# Side-chain swaps in a minibinder against a clostridial putative pre-16S rRNA nuclease

The starting design was a 94-residue helical minibinder, modelled against a mostly helical face of a putative pre-16S rRNA nuclease from Clostridia.

Target sequence: MDLTHGKYLGVDYGDKRTGLAECDVSGMLASGIATISEGGMRKTAVRVAKEAESRSCKKIVIGLPKNMDGTLGERAEVVRAFAALLAEETSIPIDFYDERMTTMVAYRFLGETGTYGKRRKAAVDTLSAEIILQNYIDRERAENNKTN

Starting binder: MKTKEELVKELIEVLEEMKRIAEKVPDPLAKRKAEVLQYHINKLREGEVISMDSPVFVYAIGLLVWFMRKGYDTEELEKLIRRQVKLLDALENQ

In silico complex, binder last:
């Protein structure tokens, strides 16, 4: 078990709602924490910094939504502006993960079926953050095994 | 119609097929994802309670998104995820 990763915070930034997830110190599994709604980008950054600090996170991972054709849209620029404000509020390292359309893909499958899809979509505000963080730690583990 | 045990067995079969798809990809990240899928398979065999927060859906979507990013064919994974959601729906109604 590799305990050098520490706990990470995953963030799916949105103008209205921001999803949060964390991984354990072993860096194996991500799990959802909460959805926050602070009424502004700077207020959200302050709140995210507090969450990361209170949880003793060693890294913050923010989803960066790129288009499938590789272009950066306005949402990616908004996320980068959020990350800049977050960097003013904490010294915890911030990294990005390119997870364009993660939430939309998930909700598409949930919307195609009955009770589970409807209840899961309504109850899962942290889903995108969980997926972003899980994919990030999987990639990091695979890269570390290559270099070690 | 189907028992909970039968539904869980089918869910495990779906996860095993996802694992086999990942194993065919010659990429260290695919090997890691196959290992995590096996972890989830083992937890289900040990009797892990299926809930609305089940991590198997989160992980399945993560695998699909990664395939989309890499440009791999996604048709088989999409079919498996549709089966997974239907199984989770049936388990929810138990």
């Amino acid at each position: 078990m590799d305990l050098t990763h520490g706990k990470y915070l995953g963030v799916d930034y949105g103008d209205k709602r921001t999803g949060l997830a964390e991984c354990d110190v072993s860096g194996m599994l991500a799990s959802g924490i909460a959805t926050i709604s602070e009424g502004g980008m700077r207020k959200t950054a302050v709140r995210v910094a507090k969450e990361a600090e209170s949880r003793s996170c060693k890294k913050i991972v923010i989803g960066l939504p790129k288009n499938m054709d590789g272009t950066l849209g306005e949402r990616a620029e908004v996320v980068r502006a959020f990350a800049a404000l977050l960097a003013e509020e904490t010294s915890i390292p911030i990294d990005f993960y390119d997870e364009r359309m993660t939430t939309m893909v998930a909700y598409r499958f949930l919307g195609e079926t009955g009770t589970y899809g409807k209840r899961r979509k309504a109850a899962v505000d942290t889903l995108s953050a969980e997926i972003i963080l899980q994919n990030y730690i999987d990639r990091e583990r695979a890269e570390n095994n290559k270099t070690n | 119609m189907k028992t909970k045990e039968e539904l869980v067995k089918e869910l495990i079969e779906v996860l095993e097929e996802m694992k086999r798809i990942a194993e065919k990809v010659p990429d260290p990240l695919a090997k890691r994802k196959a290992e995590v899928l096996q972890y989830h398979i083992n937890k289900l065999r040990e009797g892990e309670v299926i809930s609305m927060d089940s991590p198997v859906f989160v992980y399945a979507i993560g695998l699909l998104v990664w395939f989309m990013r890499k440009g791999y064919d996604t048709e088989e994974l999409e079919k498996l995820i549709r089966r997974q959601v239907k199984l989770l729906d049936a388990l929810e109604n138990q």

Every structure and effect on binding described here was predicted by computation, and none was measured.

Binder helix 3 ran through the middle of the interface, laying Phe57, Val58, Ile61, Leu64 and Val65 over a nonpolar patch that included target Val105, Phe109, Leu127 and Ile131. On one side, helix 2 paired Arg32 and Lys33 with target Asp138 and touched the target loop at Met28 and Leu29. On the other, helix 4 stretched from target Phe109 to the region around target Tyr116.

Each candidate was built on the best design so far, called the baseline, and compared with it.

## L88V

Predicted affinity decreased with L88V in helix 4. Leucine had rested against target Tyr116, whereas the shorter valine found no lasting partner, so the loss of reach was the likely cost.

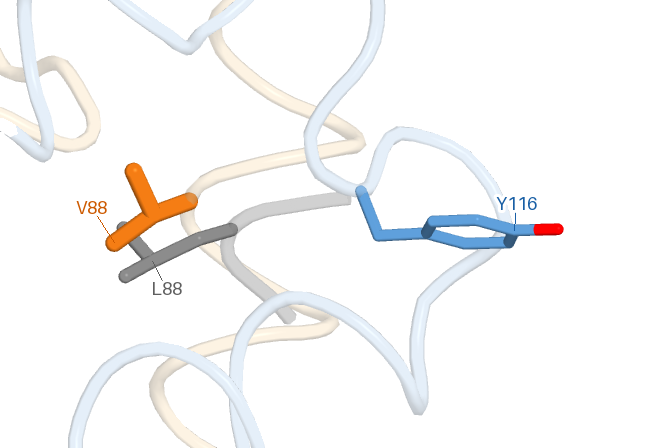
L88V beside target Tyr116, with the old side chain in gray, the new one in orange and the target in blue. Only one of the repeated predictions is pictured each time, with dashes for its possible hydrogen bonds; the discussion ignores those that don't recur across predictions.

## R32P/V85A

The R32P/V85A candidate ranked level with the baseline and was not kept. Proline in helix 2 gave up the salt bridge to target Asp138, but it also removed a positive charge near target Arg141 and made a backbone hydrogen bond to that residue. These effects may have offset each other. In helix 4, alanine still reached target Thr113.

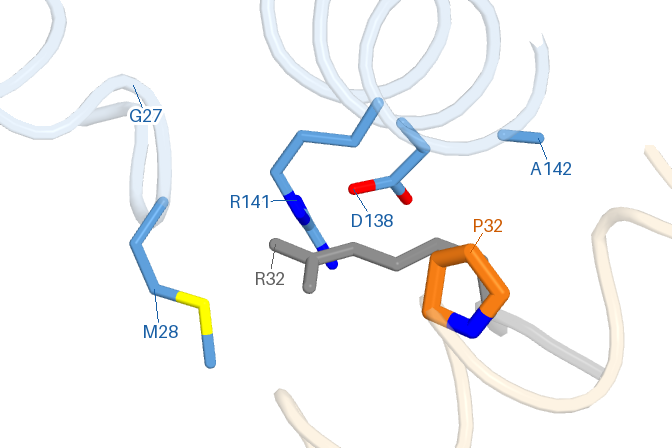
R32P with target Asp138, Arg141 and Ala142.

## D89S

D89S ranked lower. Near the end of helix 4, Asp89 had nestled against target Gly114, Thr115 and Tyr116, hydrogen bonding to the backbone of the last two. Serine only grazed Thr115. A carboxylate is a good partner for backbone NH groups, and a short hydroxyl probably could not replace it.

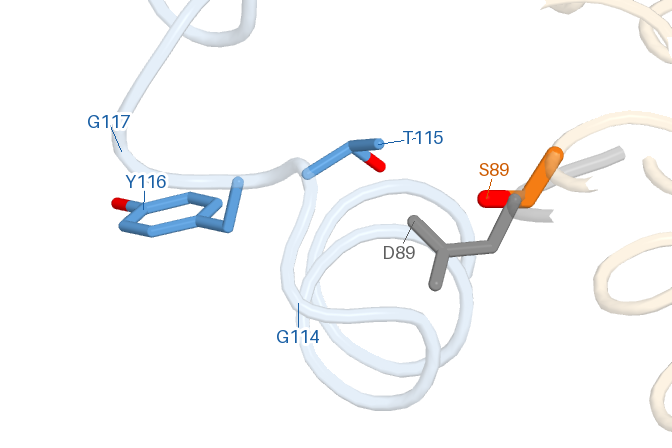
D89S alongside target Gly114, Thr115 and Tyr116.

## I81V/D89K

With I81V/D89K, both in helix 4, predicted affinity was lower. Binder Val81 stayed on target Phe109, while the lysine lay against target Thr113 without the aspartate's hydrogen bonds. That loss echoed D89S, although neither swap was tested alone.

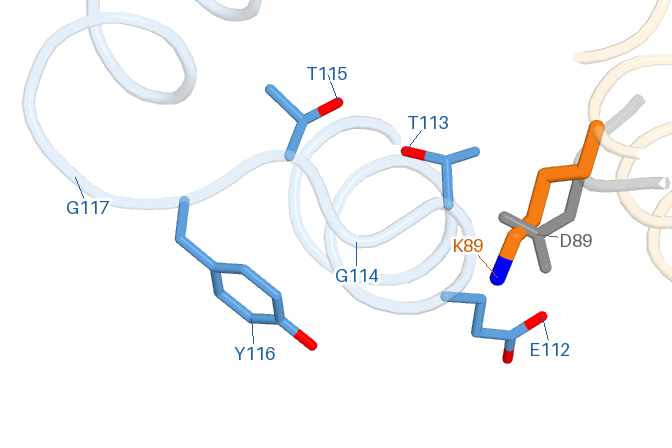
D89K and the target stretch from Glu112 to Gly117.

## G62S/D89V

Predicted affinity increased with G62S/D89V, which became the baseline. In helix 3, glycine had hydrogen bonded to target Asn135 through its backbone. Serine also bonded to that residue, and it is generally more comfortable in a helix. Binder Val89 lost the aspartate's hydrogen bonds and merely brushed target Thr115. Given the earlier swaps at 89, it is tempting to credit the serine, but the pair cannot be separated.

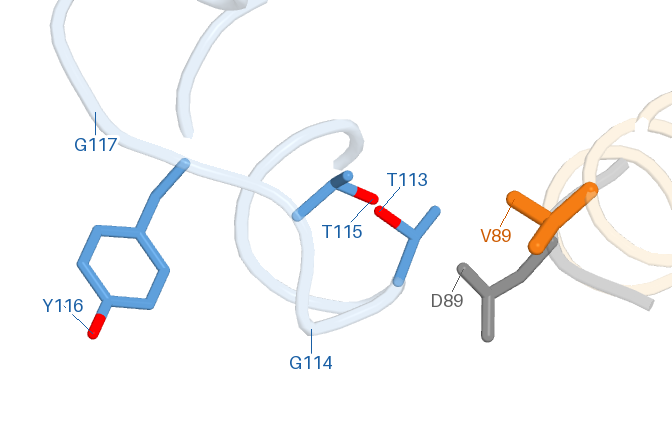
D89V near target Thr113, Thr115 and Tyr116.

## H40L/I81A

H40L/I81A ranked higher, and both swaps were carried forward. Each position kept its partner: target Leu29 for Leu40 in helix 2, and target Phe109 for Ala81 in helix 4. Binder Val89 also settled against target Tyr116. Leucine may have suited a nonpolar neighbor better than histidine did, and alanine favors helices, so either could have contributed.

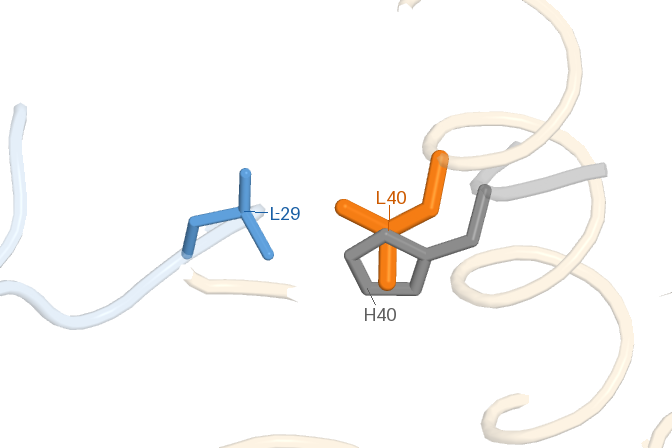
H40L next to target Leu29.

## Y39W/V65W

Introducing two tryptophans, Y39W/V65W, decreased predicted affinity. In helix 2, Trp39 kept the tyrosine's contacts with target Met28 and Leu29. In helix 3, Trp65 left target Val105 for Tyr97, Glu99, Met101, Thr102 and Asn135, and hydrogen bonded to the backbone of target Arg100. Meanwhile, binder Arg32 and Ser62 lost their hydrogen bonds to target Gly27 and Asn135, respectively. The added bulk may have disturbed the fit despite the new contacts.

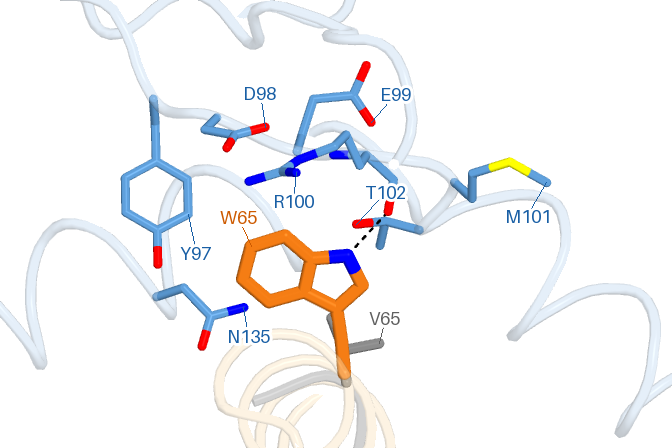
V65W among target Tyr97 to Thr102 and Asn135.

## L29A/F57E

L29A/F57E left predicted affinity essentially unchanged, so the baseline stood. Binder Leu29 in helix 2 had covered target Asp138, Arg139 and Ala142, while alanine hardly reached the last of these. In helix 3, Glu57 traded packing on target Leu110 and Leu127 for a salt bridge to target Arg120. That pairing may have helped balance the losses, which included the salt bridge from binder Arg32 to target Asp138.

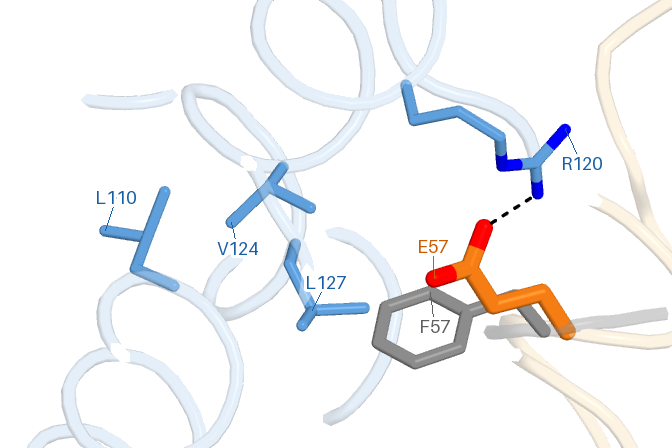
F57E with target Leu110, Arg120 and Leu127.

## V89I

V89I made no appreciable difference to the ranking and was set aside. The slightly larger side chain touched target Thr113 instead of Tyr116, apparently an even exchange. Binder Ser62 lost its hydrogen bond to target Asn135 with no evident penalty.

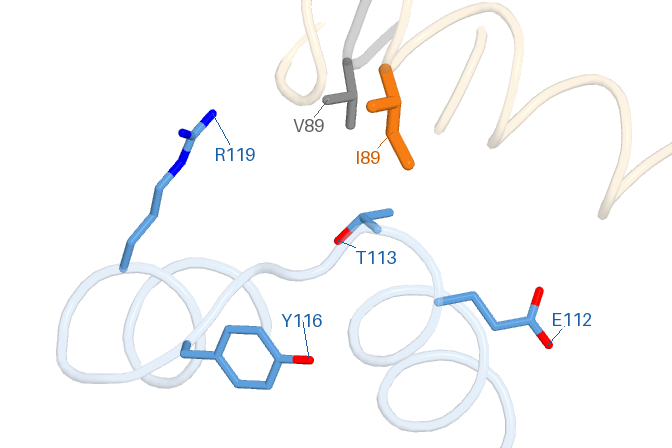
V89I near target Thr113 and Tyr116.

## L40Y/N93A

Predicted affinity was far lower for L40Y/N93A. Tyrosine scarcely met target Leu29, where leucine had packed, and neighboring binder Tyr39 lost hold of the same residue. Elsewhere in helix 2, contacts with target Gly27 and Ala142 disappeared. Binder position 93 had no stable partner before or after. A poor fit of the larger ring at 40 is therefore the likelier explanation, though it was not isolated.

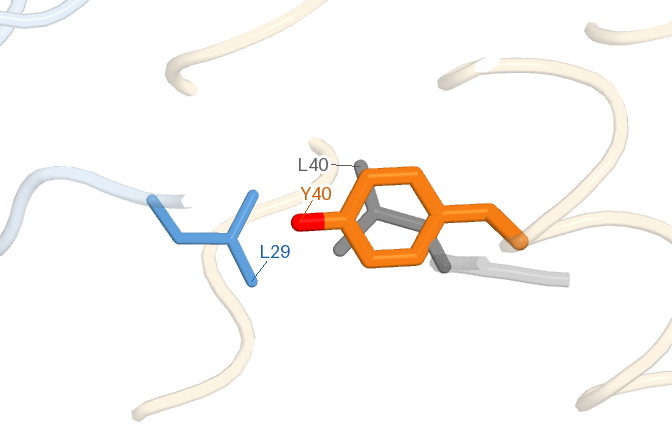
L40Y beside target Leu29.

## F57G

The F57G candidate ranked lower. Removing the ring erased its packing against target Leu110 and Leu127, and binder Ile61 shifted from target Ile131 to Leu110. Unlike the glutamate tried earlier, glycine offered no interaction in return, and it may also have loosened helix 3.

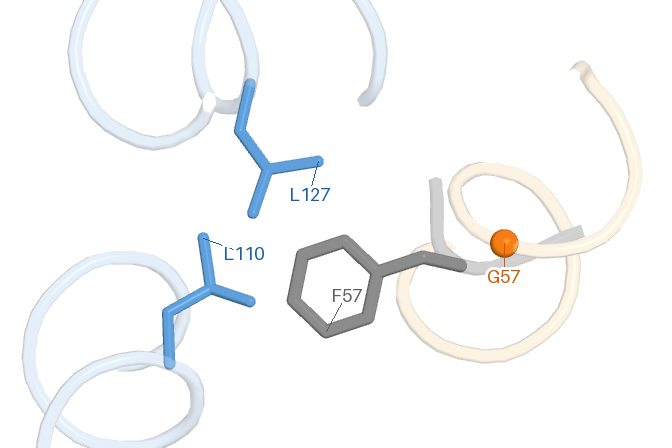
F57G with target Leu110 and Leu127.

## L29V

L29V increased predicted affinity and joined the baseline. In helix 2, valine retained target Arg139 and Ala142 but no longer touched Asp138. Binder Arg32 and Ser62 each lost a hydrogen bond, to target Gly27 and Asn135 respectively. The gain belonged to this single swap, but the contacts do not explain it.

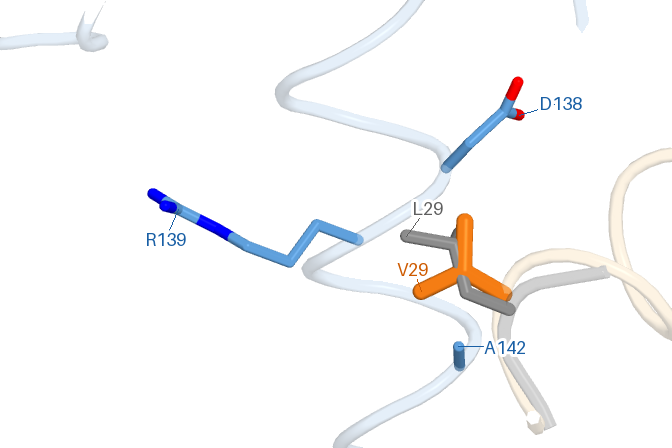
L29V facing target Asp138, Arg139 and Ala142.

## D53N/V85F

The ranking held steady with D53N/V85F, and neither swap was adopted. Binder position 53, in a loop, exchanged a glancing contact with target Arg119 for one with Ala123. In helix 4, Phe85 added target Leu110 to the valine's partners, Phe109 and Thr113, without a net benefit for the pair.

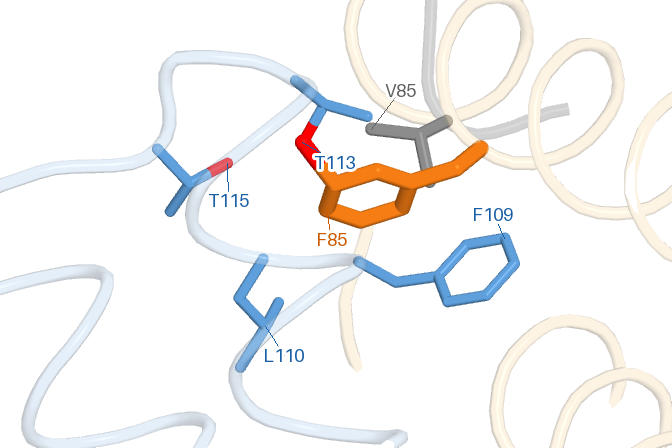
V85F with target Phe109, Leu110 and Thr113.

## Y59K/R82K

Y59K/R82K ranked far lower. In helix 3, Tyr59 had lain against target Gln134 and Asp138 and hydrogen bonded to the aspartate. Despite its positive charge, Lys59 made no salt bridge there, instead bonding to target Gln134 and touching target Leu29. Helix 3 also lost contacts with target Thr102, Leu127 and Asn135. In helix 4, Lys82 preserved both the packing on target Phe109 and the salt bridge to target Glu112, which makes the missing tyrosine the more probable cause, without proving it.

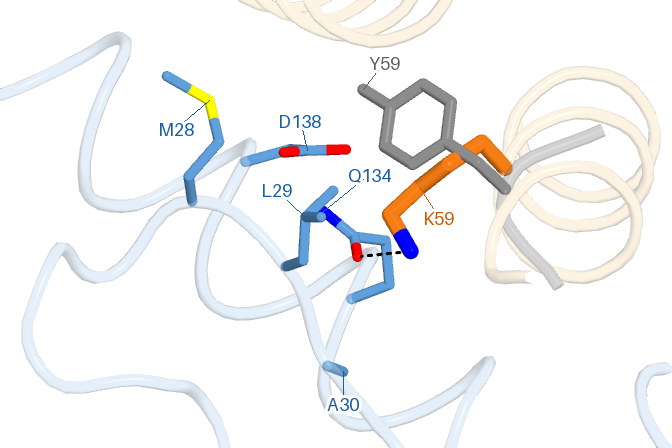
Y59K near target Leu29, Gln134 and Asp138.

## D27S/V89I

Predicted affinity was about the same with D27S/V89I, leaving the baseline in place. Binder loop position 27 had no persistent contact in either form. Isoleucine reached target Thr113, whereas the valine had no firm partner in this baseline, but binder Phe57 came away from target Phe109.

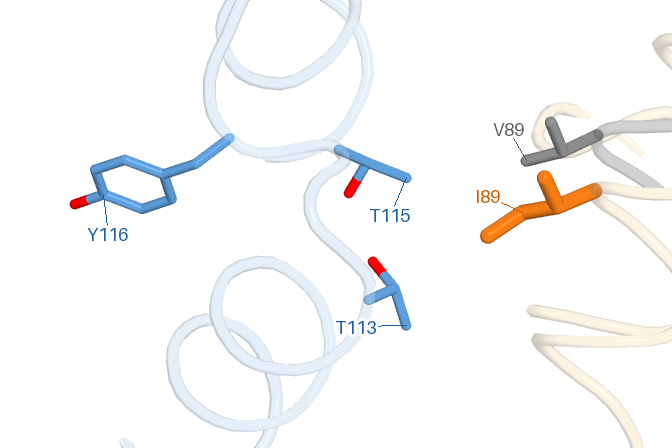
V89I alongside target Thr113, Thr115 and Tyr116.

## V85F

On its own, V85F ranked on a par with the baseline and was not retained. The ring touched target Thr113 but lost the valine's contact with Phe109. Together with the earlier alanine and phenylalanine candidates, this suggested a position tolerant of different sizes.

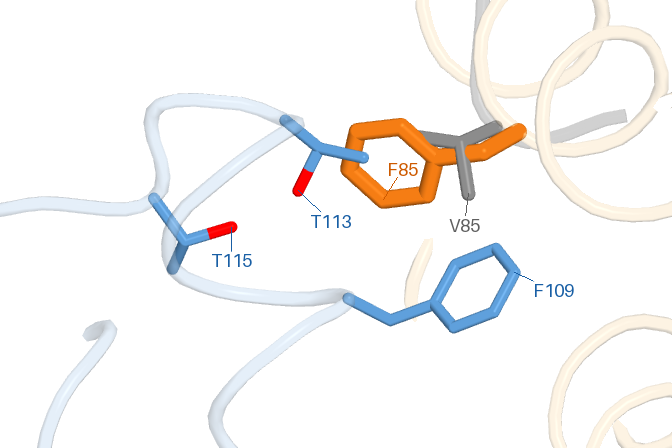
V85F beside target Phe109, Thr113 and Thr115.

## The resulting design: L29V/H40L/G62S/I81A/D89V

The best design overall carried these five swaps. It ranked far higher than the start, and its interface was predicted with confidence.

Final binder: MKTKEELVKELIEVLEEMKRIAEKVPDPVAKRKAEVLQYLINKLREGEVISMDSPVFVYAISLLVWFMRKGYDTEELEKLARRQVKLLVALENQ

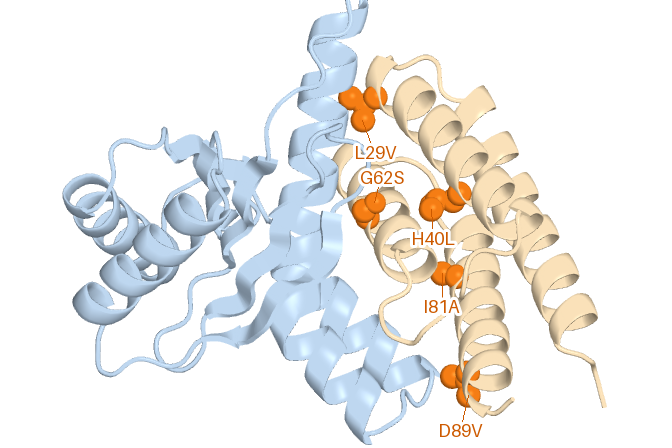
The final complex, with the target in pale blue, the binder in pale orange and the side chains that differ from the start as orange spheres.

## What the predictions favor against this target

The predictions favor a nonpolar center, with binder Phe57, Val58, Ile61, Leu64 and Val65 covering the patch around target Val105, Phe109, Leu127 and Ile131. Beside it, target Asn135 and Asp138 take polar partners, supplied by binder Lys33, Tyr59 and the backbone of Ser62. Binder Arg69 and Arg82 add salt bridges to target Asp98 and Glu112, while the bridge from binder Arg32 appeared dispensable.

Around that center, modest side chains are favored: valine at binder position 29, leucine at 40, serine at 62 and alanine at 81, although only the first was tested alone. Position 85 accepted a range of nonpolar sizes. At 89, aspartate ranked above serine in the starting design, while valine and isoleucine were interchangeable later.

The predictions argue against glycine at binder position 57 and against shortening Leu88 to valine. On the evidence of paired swaps, they also discourage tryptophans at 39 and 65 together, lysine at 89 and, most strongly, tyrosine at 40 or lysine in place of Tyr59.